A phenylalanine near the end of the target's chain is the landmark of this site. It belongs to a helical surface that also carries a methionine, a tyrosine and several charged side chains, with a patch of strands alongside. The target is the small ribosomal subunit protein uS7 from Lactobacillaceae, and the binder is a 65-residue miniprotein that meets it with its second and third helices. Every structure and every effect on binding described here comes from a computer prediction, so treat them as plausible guesses rather than measurements.

Target sequence: MPRKGHVQKAEVIPDPMYNSKLVTSLINRLMIDGKRGTASKIIYSAFDLIKEETGNNPVEVFEKAMENVMPVLEVKARRVGGSNYQVPIEVRPDRRTTLALRWIAQYSRSRGEHTMTERLAREIMDAANETGASVKKREDTHKMADANRAFAHYRW

Starting binder: GLEEEAMKFREELEKKYPDPDEVAFQIADKALELLREGKEDEAKELIKLFFKVFQEVYAKEAAEE

The predicted pose of the binder on its target:
């Protein structure tokens, strides 16, 4: 019986189209109310658009995007004596994947293109080219961690 | 005083930047600039504000996870 707050990692089954665990993880991140078919359709249509636009293997474009979005540092809040302190920490590999998927999904939804298919495709292509809101979030996350490190001496 | 000026600076940033992470970044960037200029008292007040703002953002994100 799992204890509350201790989560066992389930094995991710590769997606049926590209045989990629990472694509399955993106489907899971975009799924709303258990509607896997809807999330899958959006993702595979976005990948078709990426292939059409770039001429490249869309899974490889997506893998490059993930590489560019994954952070290595972040700030973690720590409570000491009733006060919260922010400390920079190295991001664990599995959390790097989780954060990158979260940001790609989140910032895709915030884009102005008409359909989610277009939004997701454009965000992935931008990230693969080291630009876009997801990459900016990674850079800002690193800058915040660096600022926290630099400001540690001034914490009173 | 410096605390009130820092709070006014935050309010102006919040009008300009809808993303609270960006507000925190702008505060941090300004504090680093003030440190480079030797304006340590002004920088310290912004550093205090940076930790406050980032703590507010982090607490919200943790509750949503």
């Amino acid at each position: 019986m799992p204890r509350k707050g201790h989560v066992q990692k389930a094995e991710v089954i590769p997606d049926p189209m590209y045989n990629s665990k990472l694509v399955t993880s993106l489907i899971n991140r975009l799924m709303i109310d258990g509607k896997r078919g809807t999330a899958s359709k959006i993702i595979y249509s976005a990948f078709d658009l990426i292939k059409e636009e770039t001429g490249n293997n869309p899974v490889e474009v997506f893998e490059k995007a993930m590489e560019n979005v994954m952070p290595v540092l972040e700030v973690k809040a720590r409570r000491v004596g009733g006060s919260n302190y922010q400390v920079p920490i190295e991001v664990r590999p599995d959390r790097r994947t989780t954060l990158a998927l979260r940001w790609i999904a989140q910032y895709s939804r915030s884009r102005g293109e008409h359909t989610m298919t277009e939004r997701l495709a454009r965000e992935i292509m931008d990230a693969a080219n080291e630009t876009g809101a997801s990459v900016k979030k990674r850079e800002d996350t690193h800058k915040m961690a660096d600022a926290n490190r630099a400001f540690a001496h001034y914490r009173w | 005083g410096l605390e009130e000026e820092a709070m006014k600076f935050r309010e102006e940033l919040e009008k300009k930047y809808p993303d609270p992470d960006e507000v925190a970044f702008q505060i941090a960037d300004k504090a680093l600039e003030l440190l480079r200029e030797g304006k340590e008292d002004e920088a310290k007040e912004l550093i205090k504000l940076f930790f406050k703002v980032f703590q507010e953002v982090y607490a919200k994100e943790a509750a949503e996870e």

That landmark is the target's Phe151. Each mutant below is made from, and compared with, the best design so far, called the parent.

The first replacement is Gln55Glu, in the binder's third helix, where the glutamine rests against the target's Asn84 and Gln86. The mutant ranks about level with the parent, which stays. Glutamate gives up those contacts for a salt bridge to the target's Arg155, apparently an even trade.

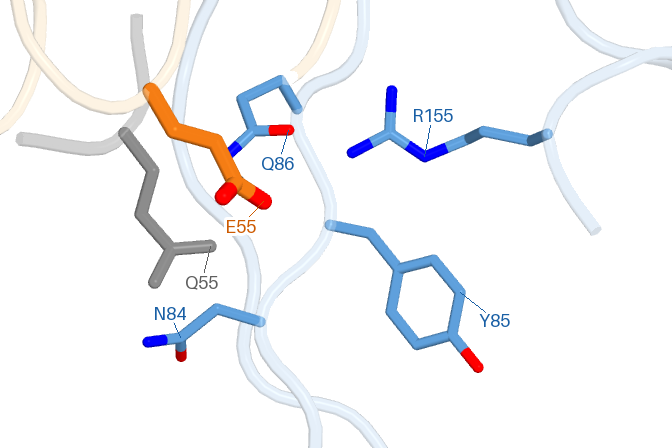
Gln55Glu beside the target's Asn84, Gln86 and Arg155, with the old side chain gray, the new one orange and target residues blue. Here and below, any dashes link polar atoms that lie close in one sampled model; the text counts only contacts that most of the models share.

Asp21Glu lengthens an acidic side chain in the second helix that forms a salt bridge with the target's Lys137. The replacement is computed to be roughly neutral and is not kept. Glutamate loses the bridge and lies near the target's similarly charged Asp140, which suggests that the original pairing contributes little.

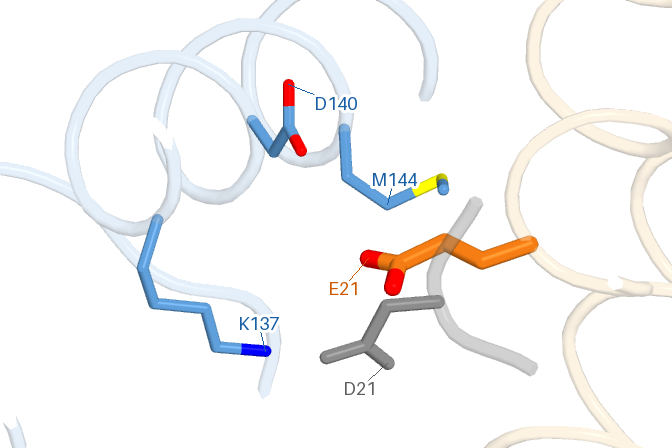
Asp21Glu with the target's Lys137, Asp140 and Met144.

Further along that helix, the binder's Ala28 touches the target's Phe151, and Ala28Tyr swaps its methyl group for an aromatic ring. This mutant ranks lower and is dropped. It has no reliable placement on the target, so the reason is a guess: there may be too little room for tyrosine.

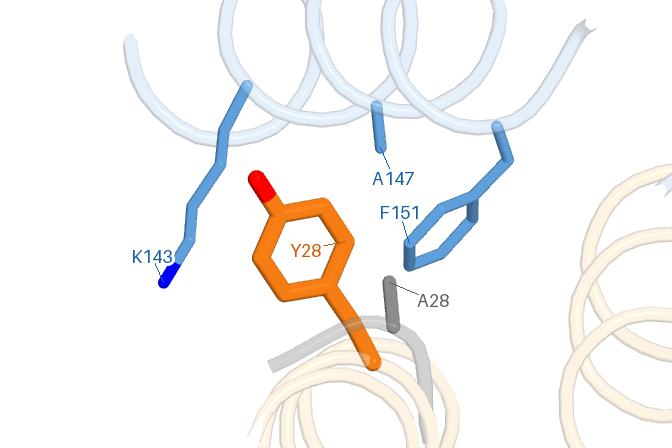
Ala28Tyr near the target's Lys143, Ala147 and Phe151.

Glu40Phe changes a third-helix residue that only grazes the target's Tyr154. The replacement is computed to be unfavorable, and the parent stands. The predicted complex is too uncertain for its contacts to explain why.

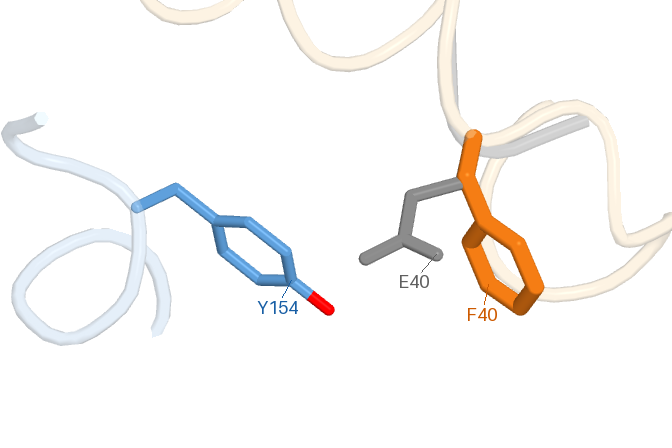
Glu40Phe, overlaid on the parent's pose, beside the target's Tyr154.

Asp19Asn removes a charge from a binder loop that, in this parent, has no consistent contact with the target. The ranking hardly moves, so aspartate stays. Asparagine finds no lasting partner either, probably because the position lies at the fringe of the interface.

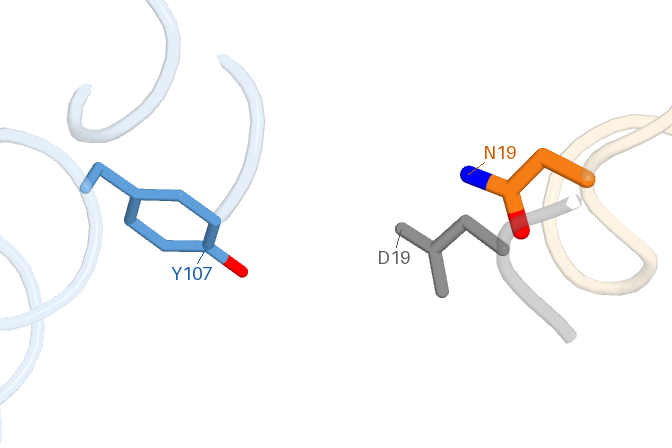
Asp19Asn shown with the target's Tyr107.

In the third helix, the binder's Phe54 lies against the target's Val75, Gln86 and Met144. Phe54Ser exchanges its ring for a small hydroxyl-bearing side chain. The mutant is predicted to bind far more tightly and becomes the parent. Serine hydrogen-bonds to the target's Gln86 through both side chain and backbone. Elsewhere, the binder's Phe25 gains contact with the target's Asp140, while the binder's Glu22 leaves both that acid and its salt bridge with the target's Lys136. A small polar residue may suit the glutamine better and let the helices settle differently.

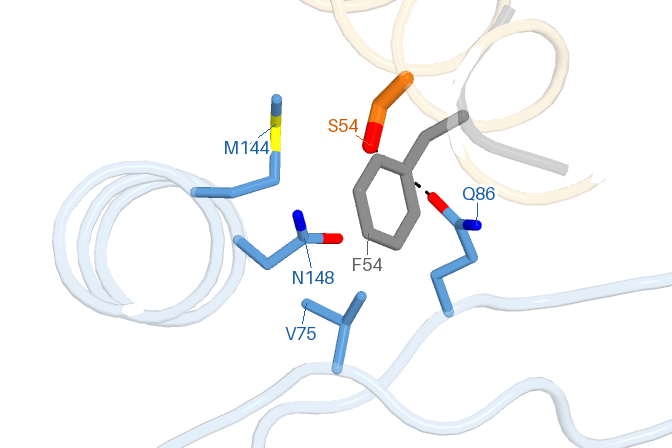
Phe54Ser among the target's Val75, Gln86, Met144 and Asn148.

Ser54Gln puts a longer polar side chain in place of the serine bonded to the target's Gln86. The modelled interface deteriorates, and serine is retained. The new glutamine leans on the target's Gln86 and Met144 and hydrogen-bonds to its Asn148, but the bonds to Gln86 are gone. Since serine outranks both larger residues, small size seems to matter here, and polarity alone is not enough.

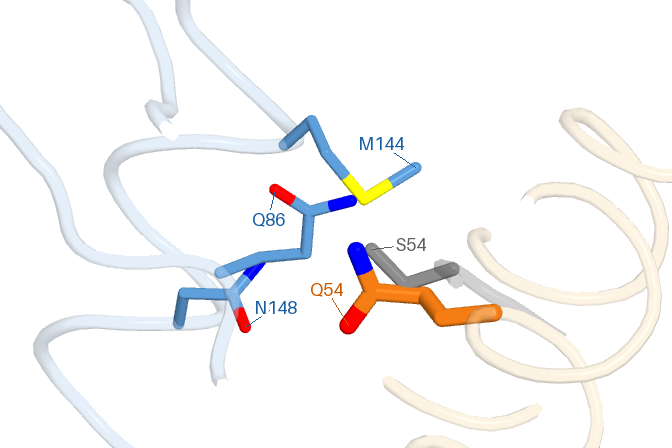
Ser54Gln with the target's Gln86, Met144 and Asn148.

The binder's Ile47, also in the third helix, nestles against the target's Phe151 and Tyr154. With Ile47Trp, the design ranks far lower and is set aside. No dependable binding arrangement emerges. A likely reading is that the broad indole ring cannot fit where a compact, branched side chain meets these aromatics.

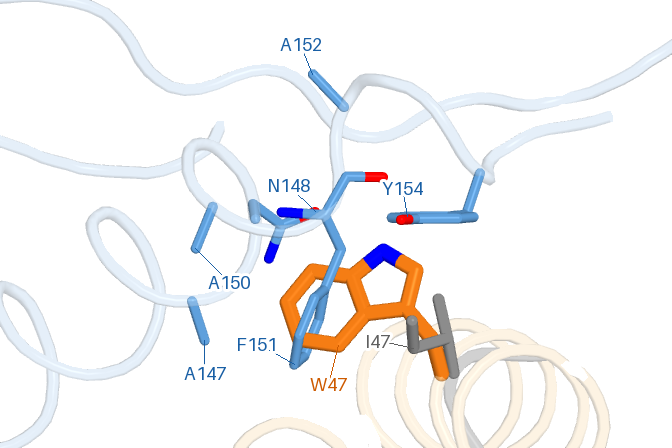
Ile47Trp, overlaid on the parent's pose, near the target's Ala147, Asn148, Phe151 and Tyr154.

A helical turn away, Phe50Gly removes a side chain that spans the target's Met144, Ala147, Asn148 and Phe151. Predicted binding is much weaker, so phenylalanine stays. The mutant cannot be placed on the target with any certainty. Glycine presumably leaves a hole in the middle of the interface, and its flexibility may also loosen the helix.

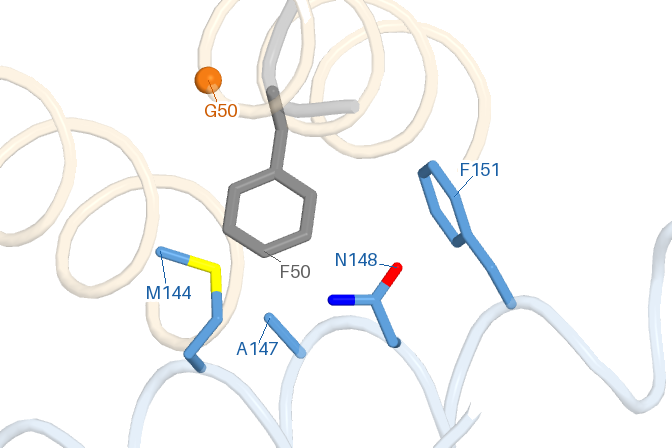
Phe50Gly opposite the target's Met144, Ala147, Asn148 and Phe151.

Phe25Lys brings a positive charge to the second helix, where the ring lies across the target's Asp140, Lys143 and Met144. This is computed to be unfavorable and is not carried forward. Lysine does form a salt bridge with Asp140, but it loses Met144 and comes close to the target's positive Lys136. On a patch of mixed charge, an ion pair appears to be poor compensation for the ring's packing.

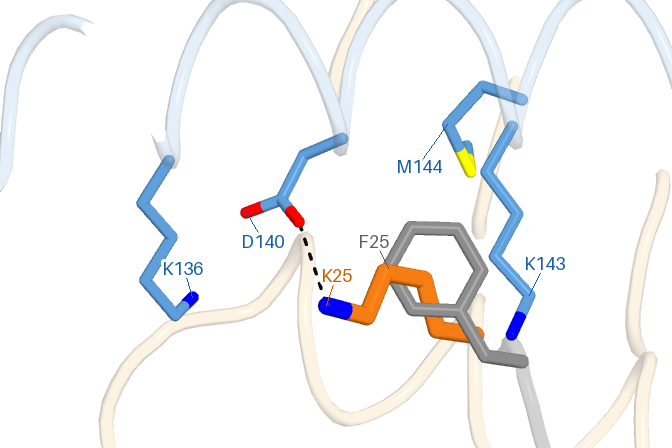
Phe25Lys with the target's Lys136, Asp140, Lys143 and Met144.

Leu32Lys places a lysine further along the second helix, at a leucine that contacts the target's Phe151. The mutant ranks higher and takes over as parent. Lysine still rests on Phe151, so the contacts do not explain the gain. One possibility is that its hydrocarbon stem does the leucine's job while its charged tip stays comfortably in water.

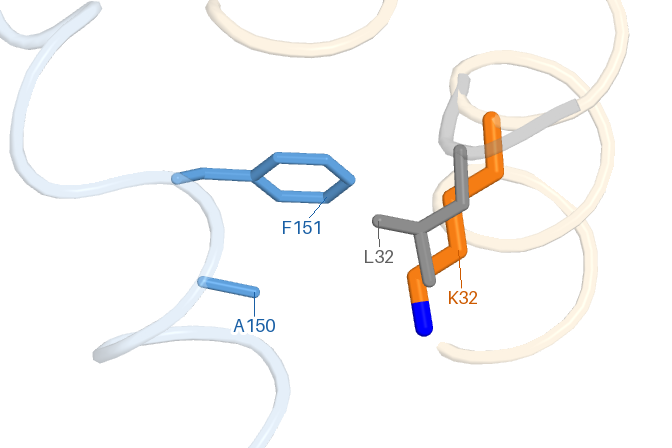
Leu32Lys beside the target's Ala150 and Phe151.

Phe50Met substitutes a flexible hydrophobic chain for the binder ring that covers the target's Met144, Ala147, Asn148 and Phe151. The modelled interface deteriorates sharply, leaving the parent in place. Of those partners, methionine keeps only Phe151, and the binder's Ala24 also loses touch with Met144. The position seems to need the breadth of a ring as well as its greasiness.

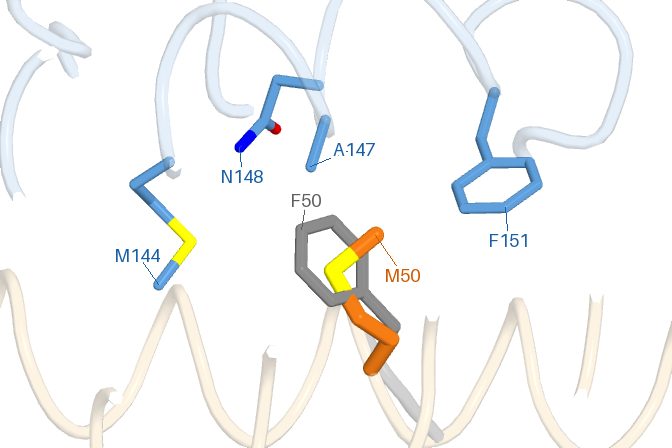
Phe50Met facing the target's Met144, Ala147, Asn148 and Phe151.

The next mutant combines Asp21Met, Leu35Gln and Gln55Asn. In the parent, Asp21 pairs with the target's Lys137, touches its Met144 and sits near its negative Asp140. The binder's Leu35, in the second helix, meets the target's Tyr154, and the binder's Gln55 meets the target's Gln86. Together the replacements are computed to be favorable, and all three pass into the new parent.

Methionine now lies against the target's Asp140 and Met144, with neither the salt bridge nor the charge repulsion. The new glutamine hydrogen-bonds to the target's Tyr154, and the asparagine to its Gln86 and the backbone of its Asn84. Nearby, the binder's Phe51 gains the target's Tyr85 and Tyr154 while losing its Asn148. Relief of repulsion and added hydrogen bonding could both help, but no single replacement can be given the credit.

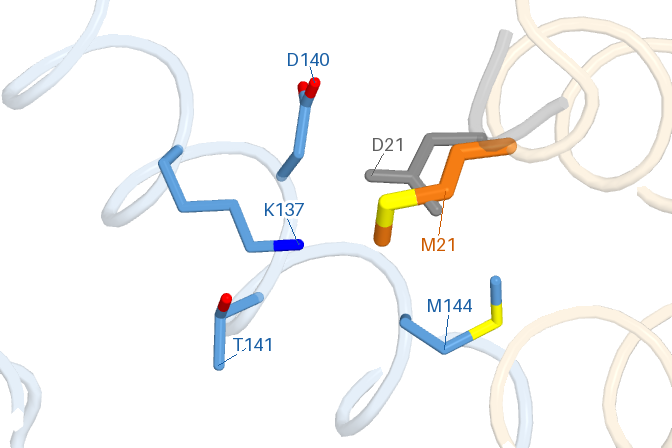
Asp21Met with the target's Lys137, Asp140, Thr141 and Met144.

Phe50Ser puts a small polar residue where the binder's ring contacts the target's Met144, Ala147, Asn148 and Phe151. The mutant is predicted to bind much more weakly and is discarded. Serine only brushes Met144, and the loss spreads: the binder's Lys44 and Phe51 both part from the target's Tyr154. Taken with glycine and methionine, this suggests that the ring anchors the third helix.

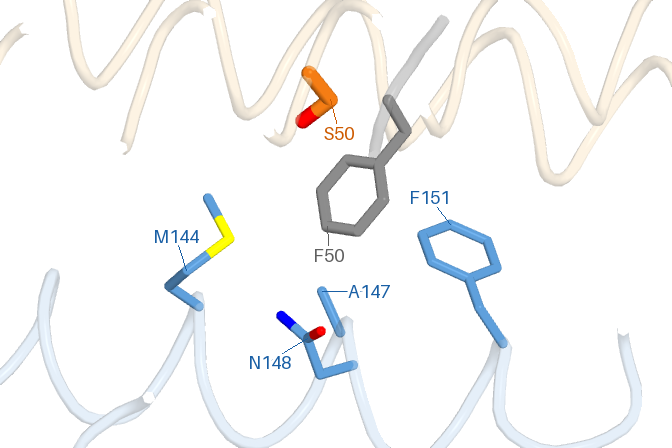
Phe50Ser alongside the target's Met144, Ala147, Asn148 and Phe151.

Late in the third helix, Tyr58Trp enlarges an aromatic residue that touches the target's Val75, Gln86 and Met144. The two designs rank about the same, and tyrosine remains. Tryptophan keeps Val75 and Gln86 and exchanges Met144 for the target's Ala77, while the binder's Glu65 gains a salt bridge to the target's Arg95. There seems to be room for either ring on these strands.

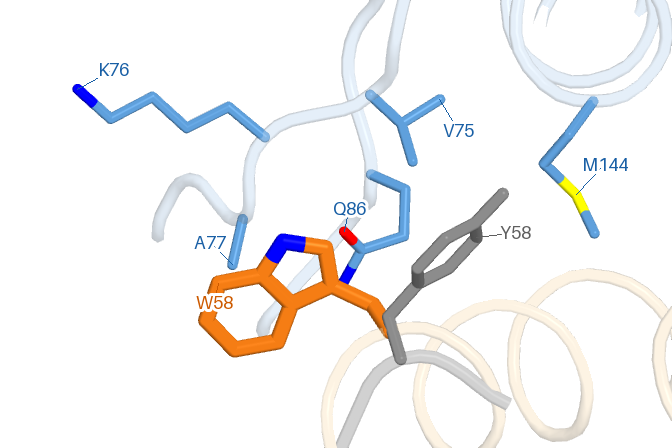
Tyr58Trp near the target's Val75, Ala77, Gln86 and Met144.

Phe25Trp enlarges the second-helix ring that rests on the target's Asp140, Lys143 and Met144. The replacement is computed to be strongly unfavorable and is left behind. Tryptophan keeps all those partners and even adds a hydrogen bond to Asp140, so the contacts give no explanation. Its extra bulk may be hard to accommodate.

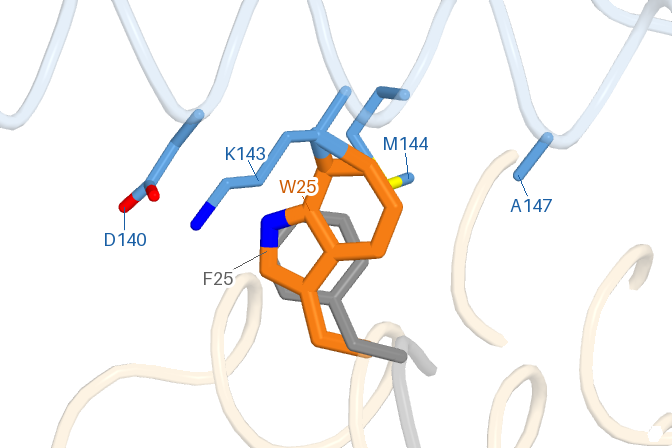
Phe25Trp with the target's Asp140, Lys143, Met144 and Ala147.

Phe25Arg, Gln35Asn and Phe51Met arrive together. In the parent, Phe25 covers the target's Asp140, Lys143 and Met144; Gln35 hydrogen-bonds to the target's Tyr154; and Phe51, in the third helix, touches the target's Tyr85, Phe151, Tyr154 and Arg155. The mutant ranks far lower, and none of its replacements is kept.

Arginine retains the ring's partners and forms a salt bridge with Asp140, but it also approaches the target's positive Lys136 and Lys143. The shorter asparagine scarcely reaches Tyr154, while methionine keeps the neighbors of the phenylalanine it replaces. Repulsion and the lost hydrogen bond are plausible causes, though the three effects cannot be separated.

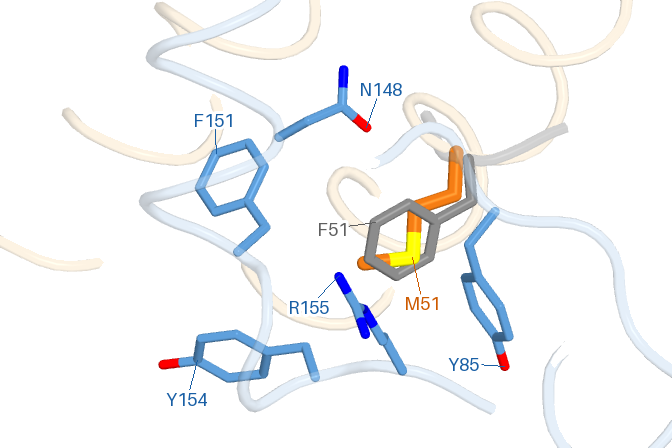
Phe51Met among the target's Tyr85, Phe151, Tyr154 and Arg155.

The best design overall carries Asp21Met, Leu32Lys, Leu35Gln, Phe54Ser and Gln55Asn. It ranks far higher than the start, and its interface is predicted with confidence.

Final binder: GLEEEAMKFREELEKKYPDPMEVAFQIADKAKELQREGKEDEAKELIKLFFKVSNEVYAKEAAEE

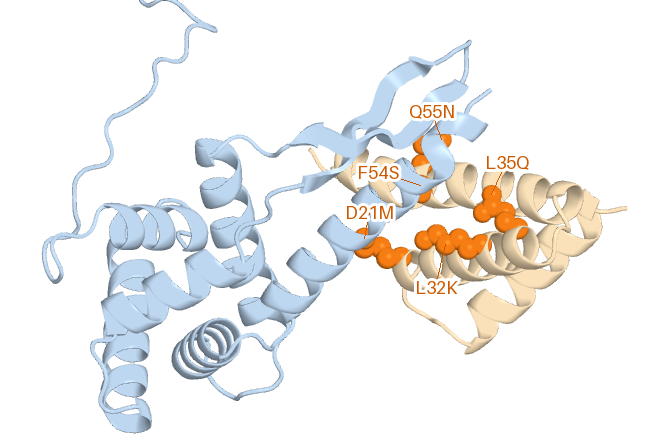
The final complex, with the target pale blue, the binder pale orange and the side chains that differ from the start as orange spheres.

Against this target, the predictions favor a closely fitted hydrophobic center over its Met144, Phe151 and Tyr154. On the binder, that means phenylalanine at positions 50 and 25, a compact isoleucine at 47 and a small alanine at 28, with Phe51 packing alongside. Lysine is preferred to leucine at 32, and either tyrosine or tryptophan serves at 58.

Around that center, they favor a small polar residue at binder position 54, near the target's Gln86. Serine there gives the largest predicted gain, although its own hydrogen bonds are not evident in the final complex. The binder's Met21, Gln35 and Asn55 are favored as a group, offering uncharged packing by the target's Asp140 and hydrogen bonds to its Tyr154, Asn84 and Gln86.

The predictions argue against bulky rings at binder positions 28, 47 and 54, phenylalanine in place of Glu40, and giving up the ring at 50. They also disfavor tryptophan or a positive charge at 25, even when it brings a new bond to the target's Asp140.